The target is PRTRC system protein C, a bacterial protein.

Target sequence: MTKPSEITVTEVQRKFIYEGRELADFNPELGAEDIKKMHAMTIPELASAVVEGPELKDGAHVYTFKKRLGTKG

Starting nanobody, with residues numbered sequentially along the chain: QVKLQESGGGLVQPGGSLRLSCASSVPVSSFFFMGWYRQAPGKQRELVAGINSGGNTMYADSVKGRFTISRDDAKNTVFLQMNSLTTEDTAVYYCNAIEEARGTYTNYWGQGTQVTVSS

In silico complex, binder last:
Amino acid sequence: MTKPSEITVTEVQRKFIYEGRELADFNPELGAEDIKKMHAMTIPELASAVVEGPELKDGAHVYTFKKRLGTKG
Amino acid sequence: QVKLQESGGGLVQPGGSLRLSCASSVPVSSFFFMGWYRQAPGKQRELVAGINSGGNTMYADSVKGRFTISRDDAKNTVFLQMNSLTTEDTAVYYCNAIEEARGTYTNYWGQGTQVTVSS
């Protein structure tokens, strides 16, 4: 039978979490990496952060931005 | 009604430069974000450069050091200066603007301008 790759993400709300707080979803047509890059314009540490997820929590697909010290150079 | 009009595209040789303009029918200073995207044939649209209302900028890794986004509030125009162009920069370039009101984000798009880098 089909693996979880059949997830229908377009019907589920997205949330972006950084250090326990929710960040705005500026454009639902953009991927999470681009949303992170837009937030990095005002939160500079996000420029090197990693996008984790999505995880399905409380009816939403939750992406988490994780700061990774020294991992990108 | 918000309207975005791109201009400045064209044919240029590798190593050349172009400056794209995006004129807005409303003050560009009122947008939360304005950006340039590009789409080459057979590829997905990608964010190339952006500038927010505070003047902070961002760039795709592939264009850093070669492209510069800027905003001229008096002309209601955002520019993309593109230097050291290569054939991989060939694409239709789209202007995008994001309006924020009470936590709601509205996206506007121009119709695009073609940039072709060819020897």

Every structure and outcome described here is a computational prediction, not a measurement.

The first variant combines G50M, N52L and N56I in CDR2, and it ranks lower than the starting design. In the parent, the binder's Asn52 rests against target Met41, while Gly50 grazes that methionine and Asn56 grazes both it and Thr42. Hydrophobic side chains might seem a natural match for methionine, but the variant has no reliable docked structure. The added bulk may crowd the site, though no single mutation can be blamed.

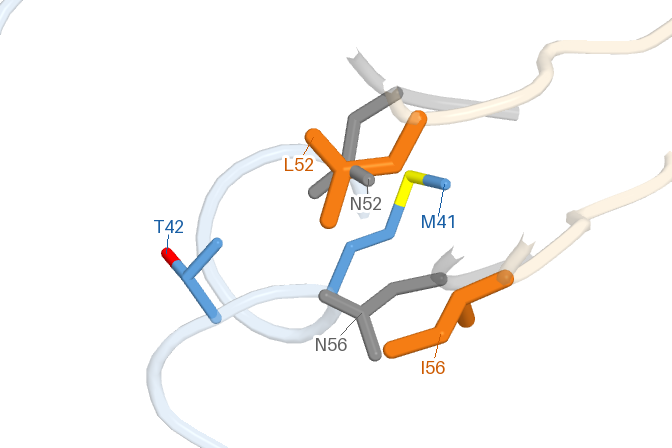
N52L and N56I beside target Met41 and Thr42, with old side chains in gray, new ones in orange and target residues in blue. The close-ups each come from a single predicted structure, whose polar contacts are dashed; the text goes by what most predictions agree on, which may be fewer bonds.

N107D, in CDR3, is predicted to destabilize the complex. The parent's Asn107 hydrogen-bonds to the backbone of target Phe26 and to target Asn27, which it also lies against. With aspartate, no binding mode is predicted with confidence. The two side chains have nearly the same shape, so the cause is probably chemical: aspartate cannot donate a hydrogen bond, and it brings negative charge to a target loop that already carries Asp25 and Glu29.

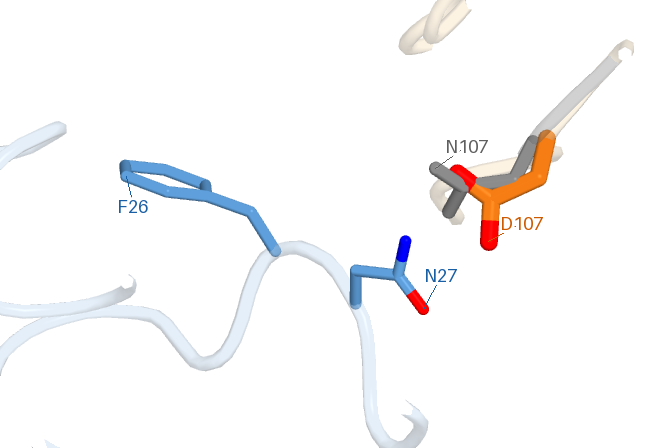
N107D laid onto the parent's pose, with target Phe26 and Asn27.

With M58W in CDR2 and I98T in CDR3, the modelled interaction gets weaker. The binder's Met58 lies across Lys37 and Met41 on the target helix, and Ile98 lightly brushes target Phe26 and Met38. The variant cannot be placed reliably. A rigid indole may fit poorly where flexible methionine sat, or threonine may remove useful hydrophobic surface.

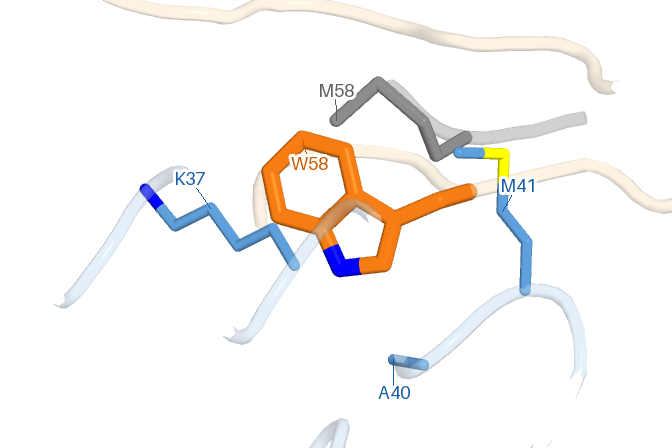
M58W near target Lys37, Ala40 and Met41.

The CDR3 mutation Y105N ranks lower than the parent. The binder's Tyr105 covers target Ala24 and Phe26, and with asparagine in its place the docking becomes uncertain. Since nothing else changes, the tyrosine evidently matters, probably because its broad ring shields nonpolar surface that a short amide cannot.

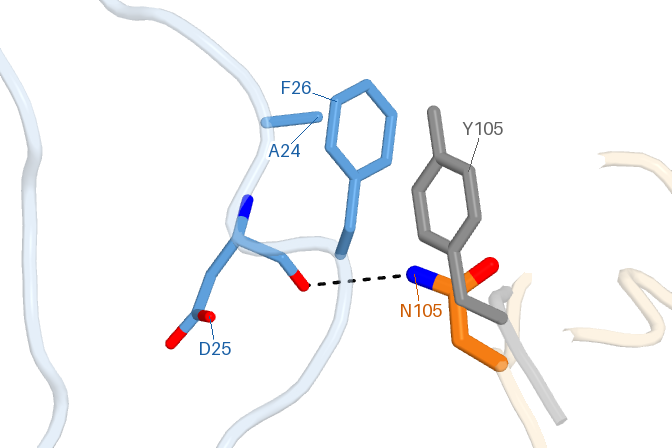
Y105N alongside target Ala24, Asp25 and Phe26.

T57R, in CDR2, leaves the ranking essentially unchanged. Threonine and arginine both make only glancing contact with target Met41, which suggests that this position sits at the margin of the interface and has room for a long, charged side chain. The mutation is not kept, and the starting design remains the parent.

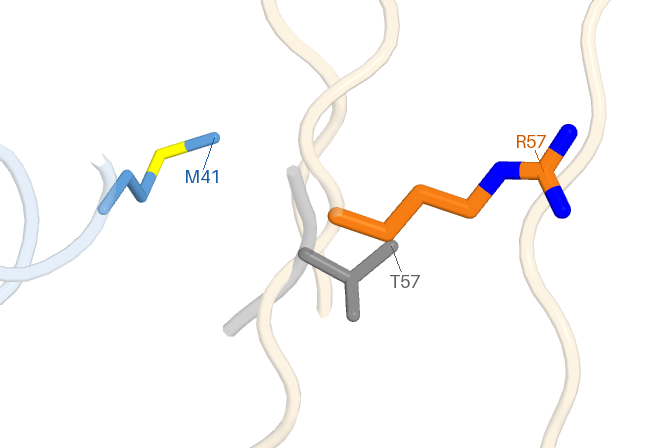
T57R next to target Met41.

F33I, in CDR1, is predicted to stabilize the complex. The binder's Phe33 contacts target Met38 and Met41; isoleucine keeps those contacts and also reaches target Phe26. The smaller, branched side chain seems to fit better between the target's loop and helix, perhaps letting the surfaces settle closer together. This variant becomes the parent.

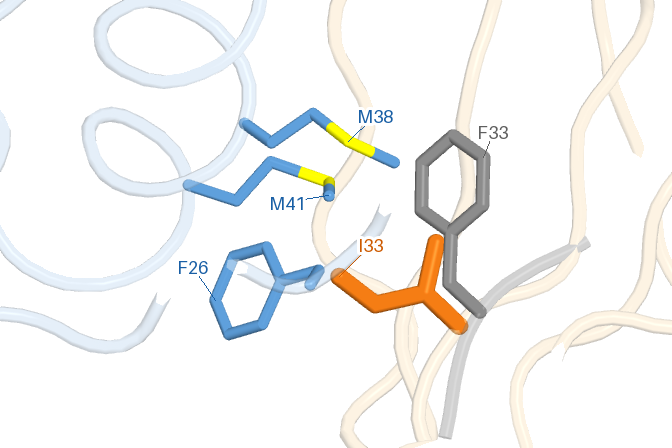
F33I among target Phe26, Met38 and Met41.

When the reversion I33F is combined with N52Y and M58L, the modelled interaction gets much weaker. The binder's Phe33 now touches only target Met38, giving up Phe26 and Met41. Tyr52 stays against target Met41 and adds a hydrogen bond to the backbone of Met38, while Leu58 keeps target Lys37 but trades Met41 for Met38. The new hydrogen bond apparently cannot make up for the poorer enclosure of Met41 and the lost contact with Phe26.

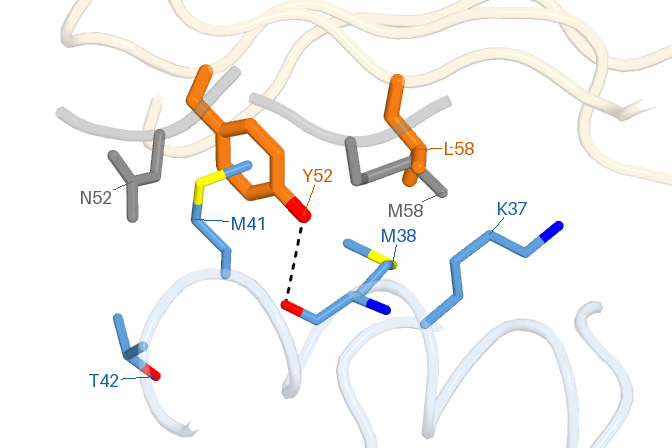
M58L and N52Y facing target Lys37, Met38, Met41 and Thr42.

A variant pairing N52S with I98W ranks far lower. In the parent, the binder's Asn52 meets target Met41, and Ile98 now sits firmly against target Phe26. The prediction yields no trustworthy arrangement for the variant. Serine may be too short to cover the methionine, or tryptophan too large for the space beside the phenylalanine.

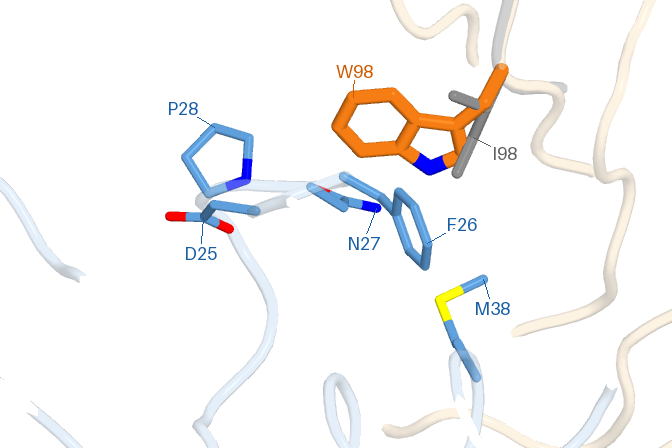
I98W superimposed on the parent's pose, with target Asp25, Phe26, Asn27, Pro28 and Met38.

N52Y together with Y105F is predicted to destabilize the complex severely. The parent's Asn52 touches target Met41 and its Tyr105 touches target Ala24 and Phe26, whereas the variant has no dependable pose to compare. Y105F removes only a hydroxyl, and N52Y has already appeared in a much weaker variant, so suspicion falls on the bulky ring at 52. A role for the hydroxyl cannot be excluded.

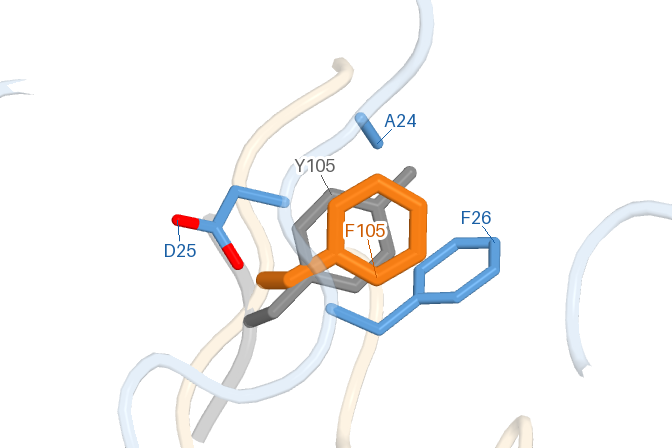
Y105F beside target Ala24, Asp25 and Phe26.

With G50P in CDR2 and T104I in CDR3, the modelled interaction gets stronger. Where the binder's Gly50 only skimmed target Met41, the proline ring makes solid contact, and the binder's Met58 gains a contact with target Ala40. Neither threonine nor isoleucine at 104 engages the target consistently. The contacts point to proline filling a small gap beside the methionine, although the two mutations are not tested apart. Both join Ile33 in the new parent.

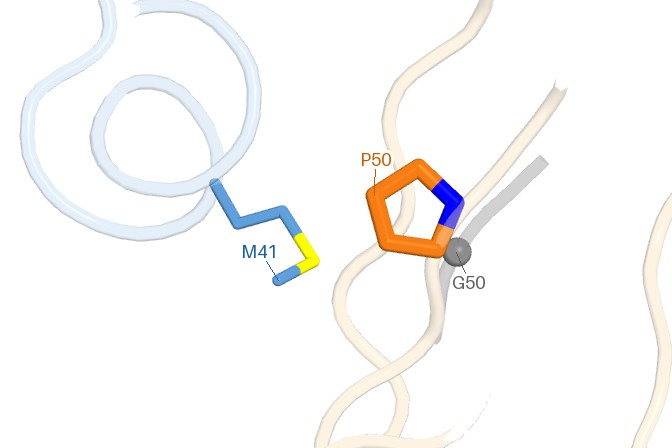
G50P next to target Met41.

The CDR2 pair N56R and Y59R ranks far below this parent. Arg56 preserves the contact that the parent's Asn56 makes with target Met41 and adds a hydrogen bond to that residue's backbone. Arg59 loses the tyrosine's faint contact with target Lys37, and the framework's Trp109 comes away from target Glu29. Positive charge near Lys37 may be unfavorable, or the nanobody may shift as a whole, but the contacts only partly explain so large a drop.

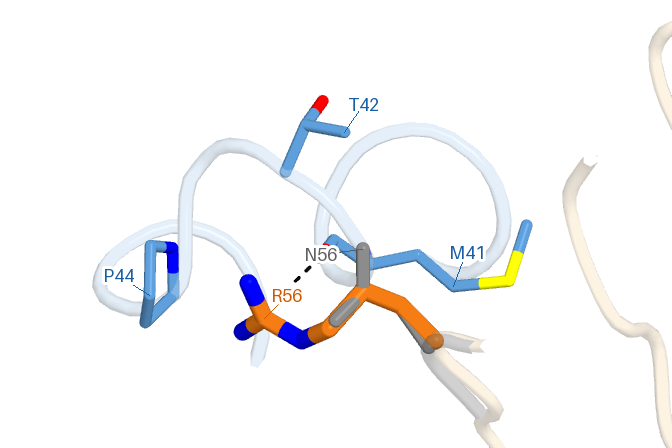
N56R near target Met41, Thr42 and Pro44.

Changing CDR2 with P50E, N52P and N56R makes the modelled interaction far weaker. In the parent, each of these binder positions lies against target Met41; the variant finds no well-defined placement. Glutamate would put a charge against a nonpolar side chain, and proline at 52 could distort the loop, so there is more than one plausible cause.

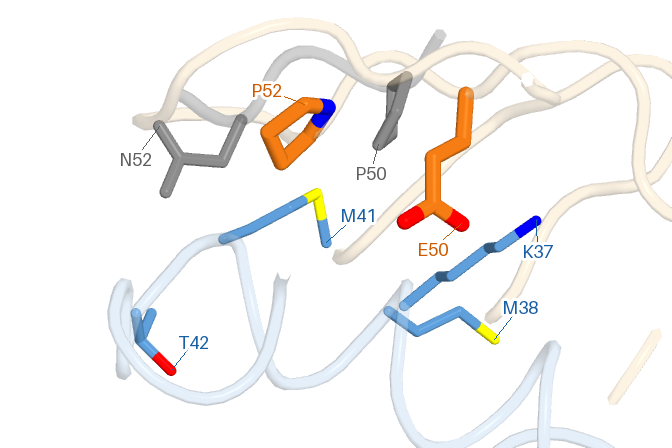
P50E and N52P with target Lys37, Met38, Met41 and Thr42.

I33L, P50G and N52M together are predicted to destabilize the complex by a wide margin. The binder's Leu33 retains target Met38 and Met41 but misses Phe26, and Gly50 is again only loosely in touch with Met41. Met52 extends from target Met41 to Thr42. Elsewhere, the binder's Asn56 exchanges its packing against Met41 for a hydrogen bond to that residue's backbone, and Met58 loses target Ala40. Contacts gained with F33I and in the G50P variant are thus undone, which probably outweighs the additions.

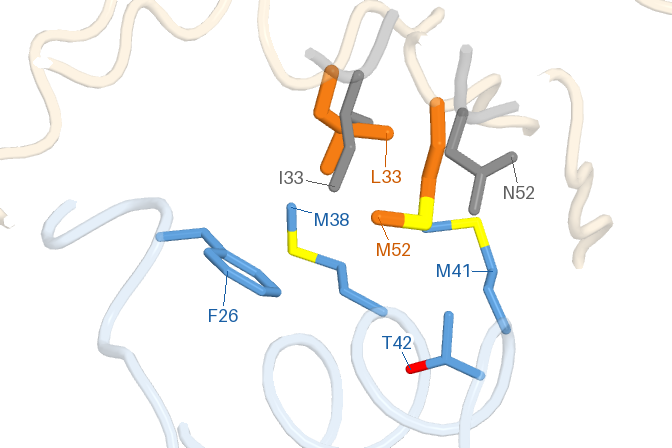
I33L and N52M amid target Phe26, Met38, Met41 and Thr42.

The CDR3 combination I98R, Y105R and N107F ranks much lower. The parent's Ile98 and Tyr105 both lean on target Phe26, Tyr105 also covers Ala24, and Asn107 hydrogen-bonds to the Phe26 backbone and Asn27. The variant's position on the target is unresolved. It places charges where nonpolar contacts were and a ring where hydrogen bonds were, likely reversing the pattern this target loop needs.

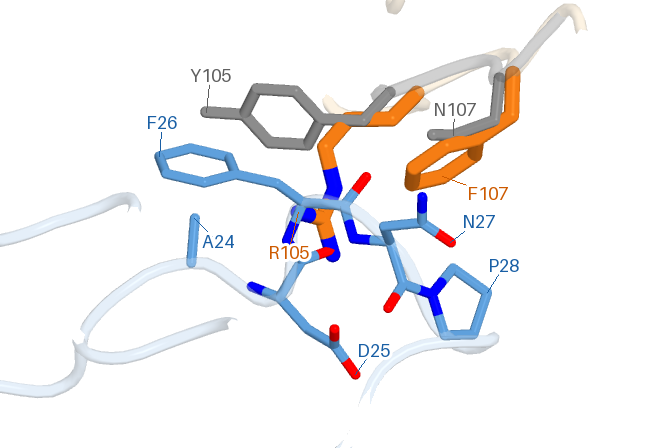
Y105R and N107F overlaid on the parent's pose, with target Ala24, Asp25, Phe26, Asn27 and Pro28.

For P50S, N96Y and Y105S, the modelled interaction is again much weaker, and no convincing complex emerges. The serines replace the binder's proline against target Met41 and its tyrosine against target Ala24 and Phe26. In CDR3, Asn96, which only just reaches target Asn27, becomes a much larger residue. Losing nonpolar cover on both helix and loop is a likely explanation, consistent with the result for Y105N.

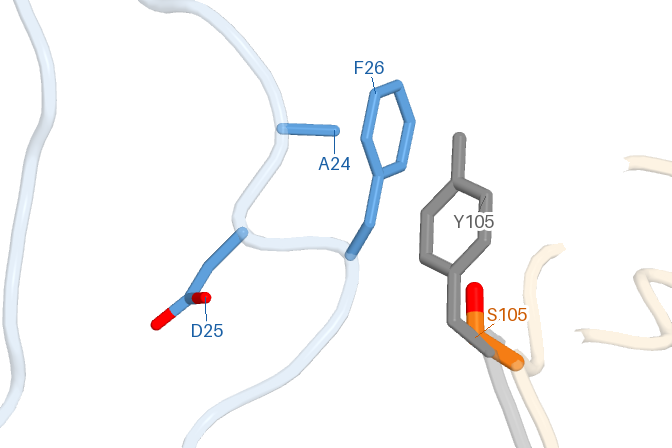
Y105S placed on the parent's pose, beside target Ala24, Asp25 and Phe26.

The CDR1 mutations F31L, F32D and I33H are predicted to stabilize the complex. Binder position 31 has no lasting target contact before or after, and Asp32 keeps only a trace of the phenylalanine's contact with target Phe26. His33 still spans target Phe26 and Met38 but lets go of Met41, and the binder's Met58 loses target Ala40. The gains are in the framework, where Tyr37 forms a hydrogen bond to target Asn27 and Leu47 picks up target Leu30 and Met38. A less bulky CDR1 may let the framework seat more closely, though the effect cannot be assigned to one mutation. This variant becomes the parent.

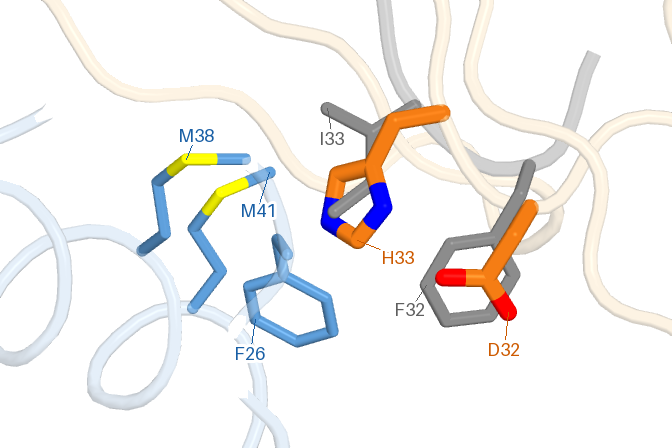
I33H and F32D with target Phe26, Met38 and Met41.

D32F with H33F, restoring both original phenylalanines, ranks far lower. The binder's Phe32 regains full contact with target Phe26, and Phe33 touches target Phe26, Met38 and Met41. The contacts look richer and do not explain the loss. Adjacent large rings may strain the fit, in keeping with the earlier gain from F33I. The parent is retained.

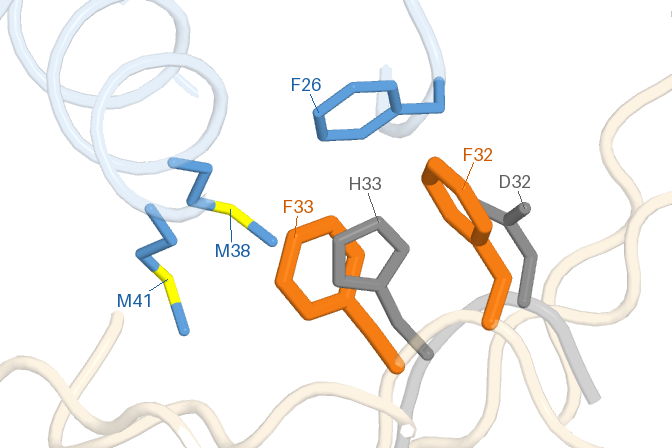
H33F and D32F against target Phe26, Met38 and Met41.

The best design carries F31L, F32D, F33H, G50P and T104I. It ranks far higher than the starting nanobody, and its interface is predicted with confidence.

Final sequence: QVKLQESGGGLVQPGGSLRLSCASSVPVSSLDHMGWYRQAPGKQRELVAPINSGGNTMYADSVKGRFTISRDDAKNTVFLQMNSLTTEDTAVYYCNAIEEARGIYTNYWGQGTQVTVSS

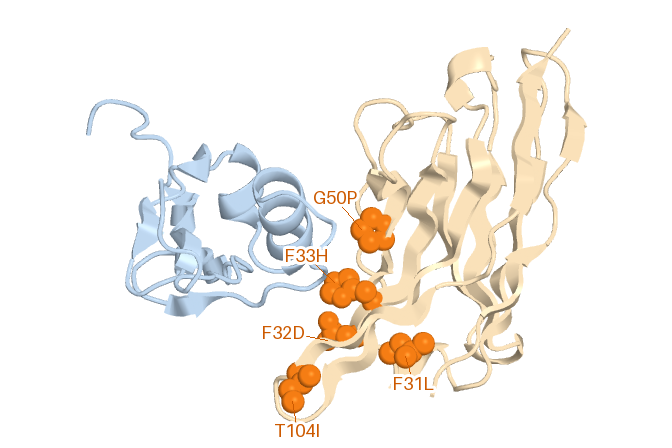
The final complex, with the target in pale blue, the binder in pale orange and side chains that differ from the start as orange spheres.

The predictions favor a binder that grips both the target loop around Phe26 and the helix bearing Met38 and Met41. On the loop, they favor an aromatic Tyr105 and a neutral, hydrogen-bonding Asn107, each supported by a single substitution, with nonpolar Ile98 alongside. Binder position 33 bridges target Phe26 and Met38, and does better with isoleucine, or histidine in the Leu31 and Asp32 background, than with phenylalanine.

Around target Met41, the preferred binder set is compact Pro50, small polar Asn52 and Asn56, and flexible Met58. Every variant that replaces Asn52 ranks lower, although each carries other mutations too. The framework also contributes in the final model: Tyr37 meets target Asn27 and Leu30, Leu47 covers Leu30, Asp34 and Met38, and target Glu29 lies against Trp109 and forms a salt bridge with Arg45.

The predictions argue against negative charge at binder position 107, small polar residues at 105 and phenylalanines at both 32 and 33, and less directly against bulky or charged side chains around target Met41. An extra hydrogen bond to the helix backbone appears only in much lower-ranked variants, so close packing across loop, helix and framework looks the better thing to preserve.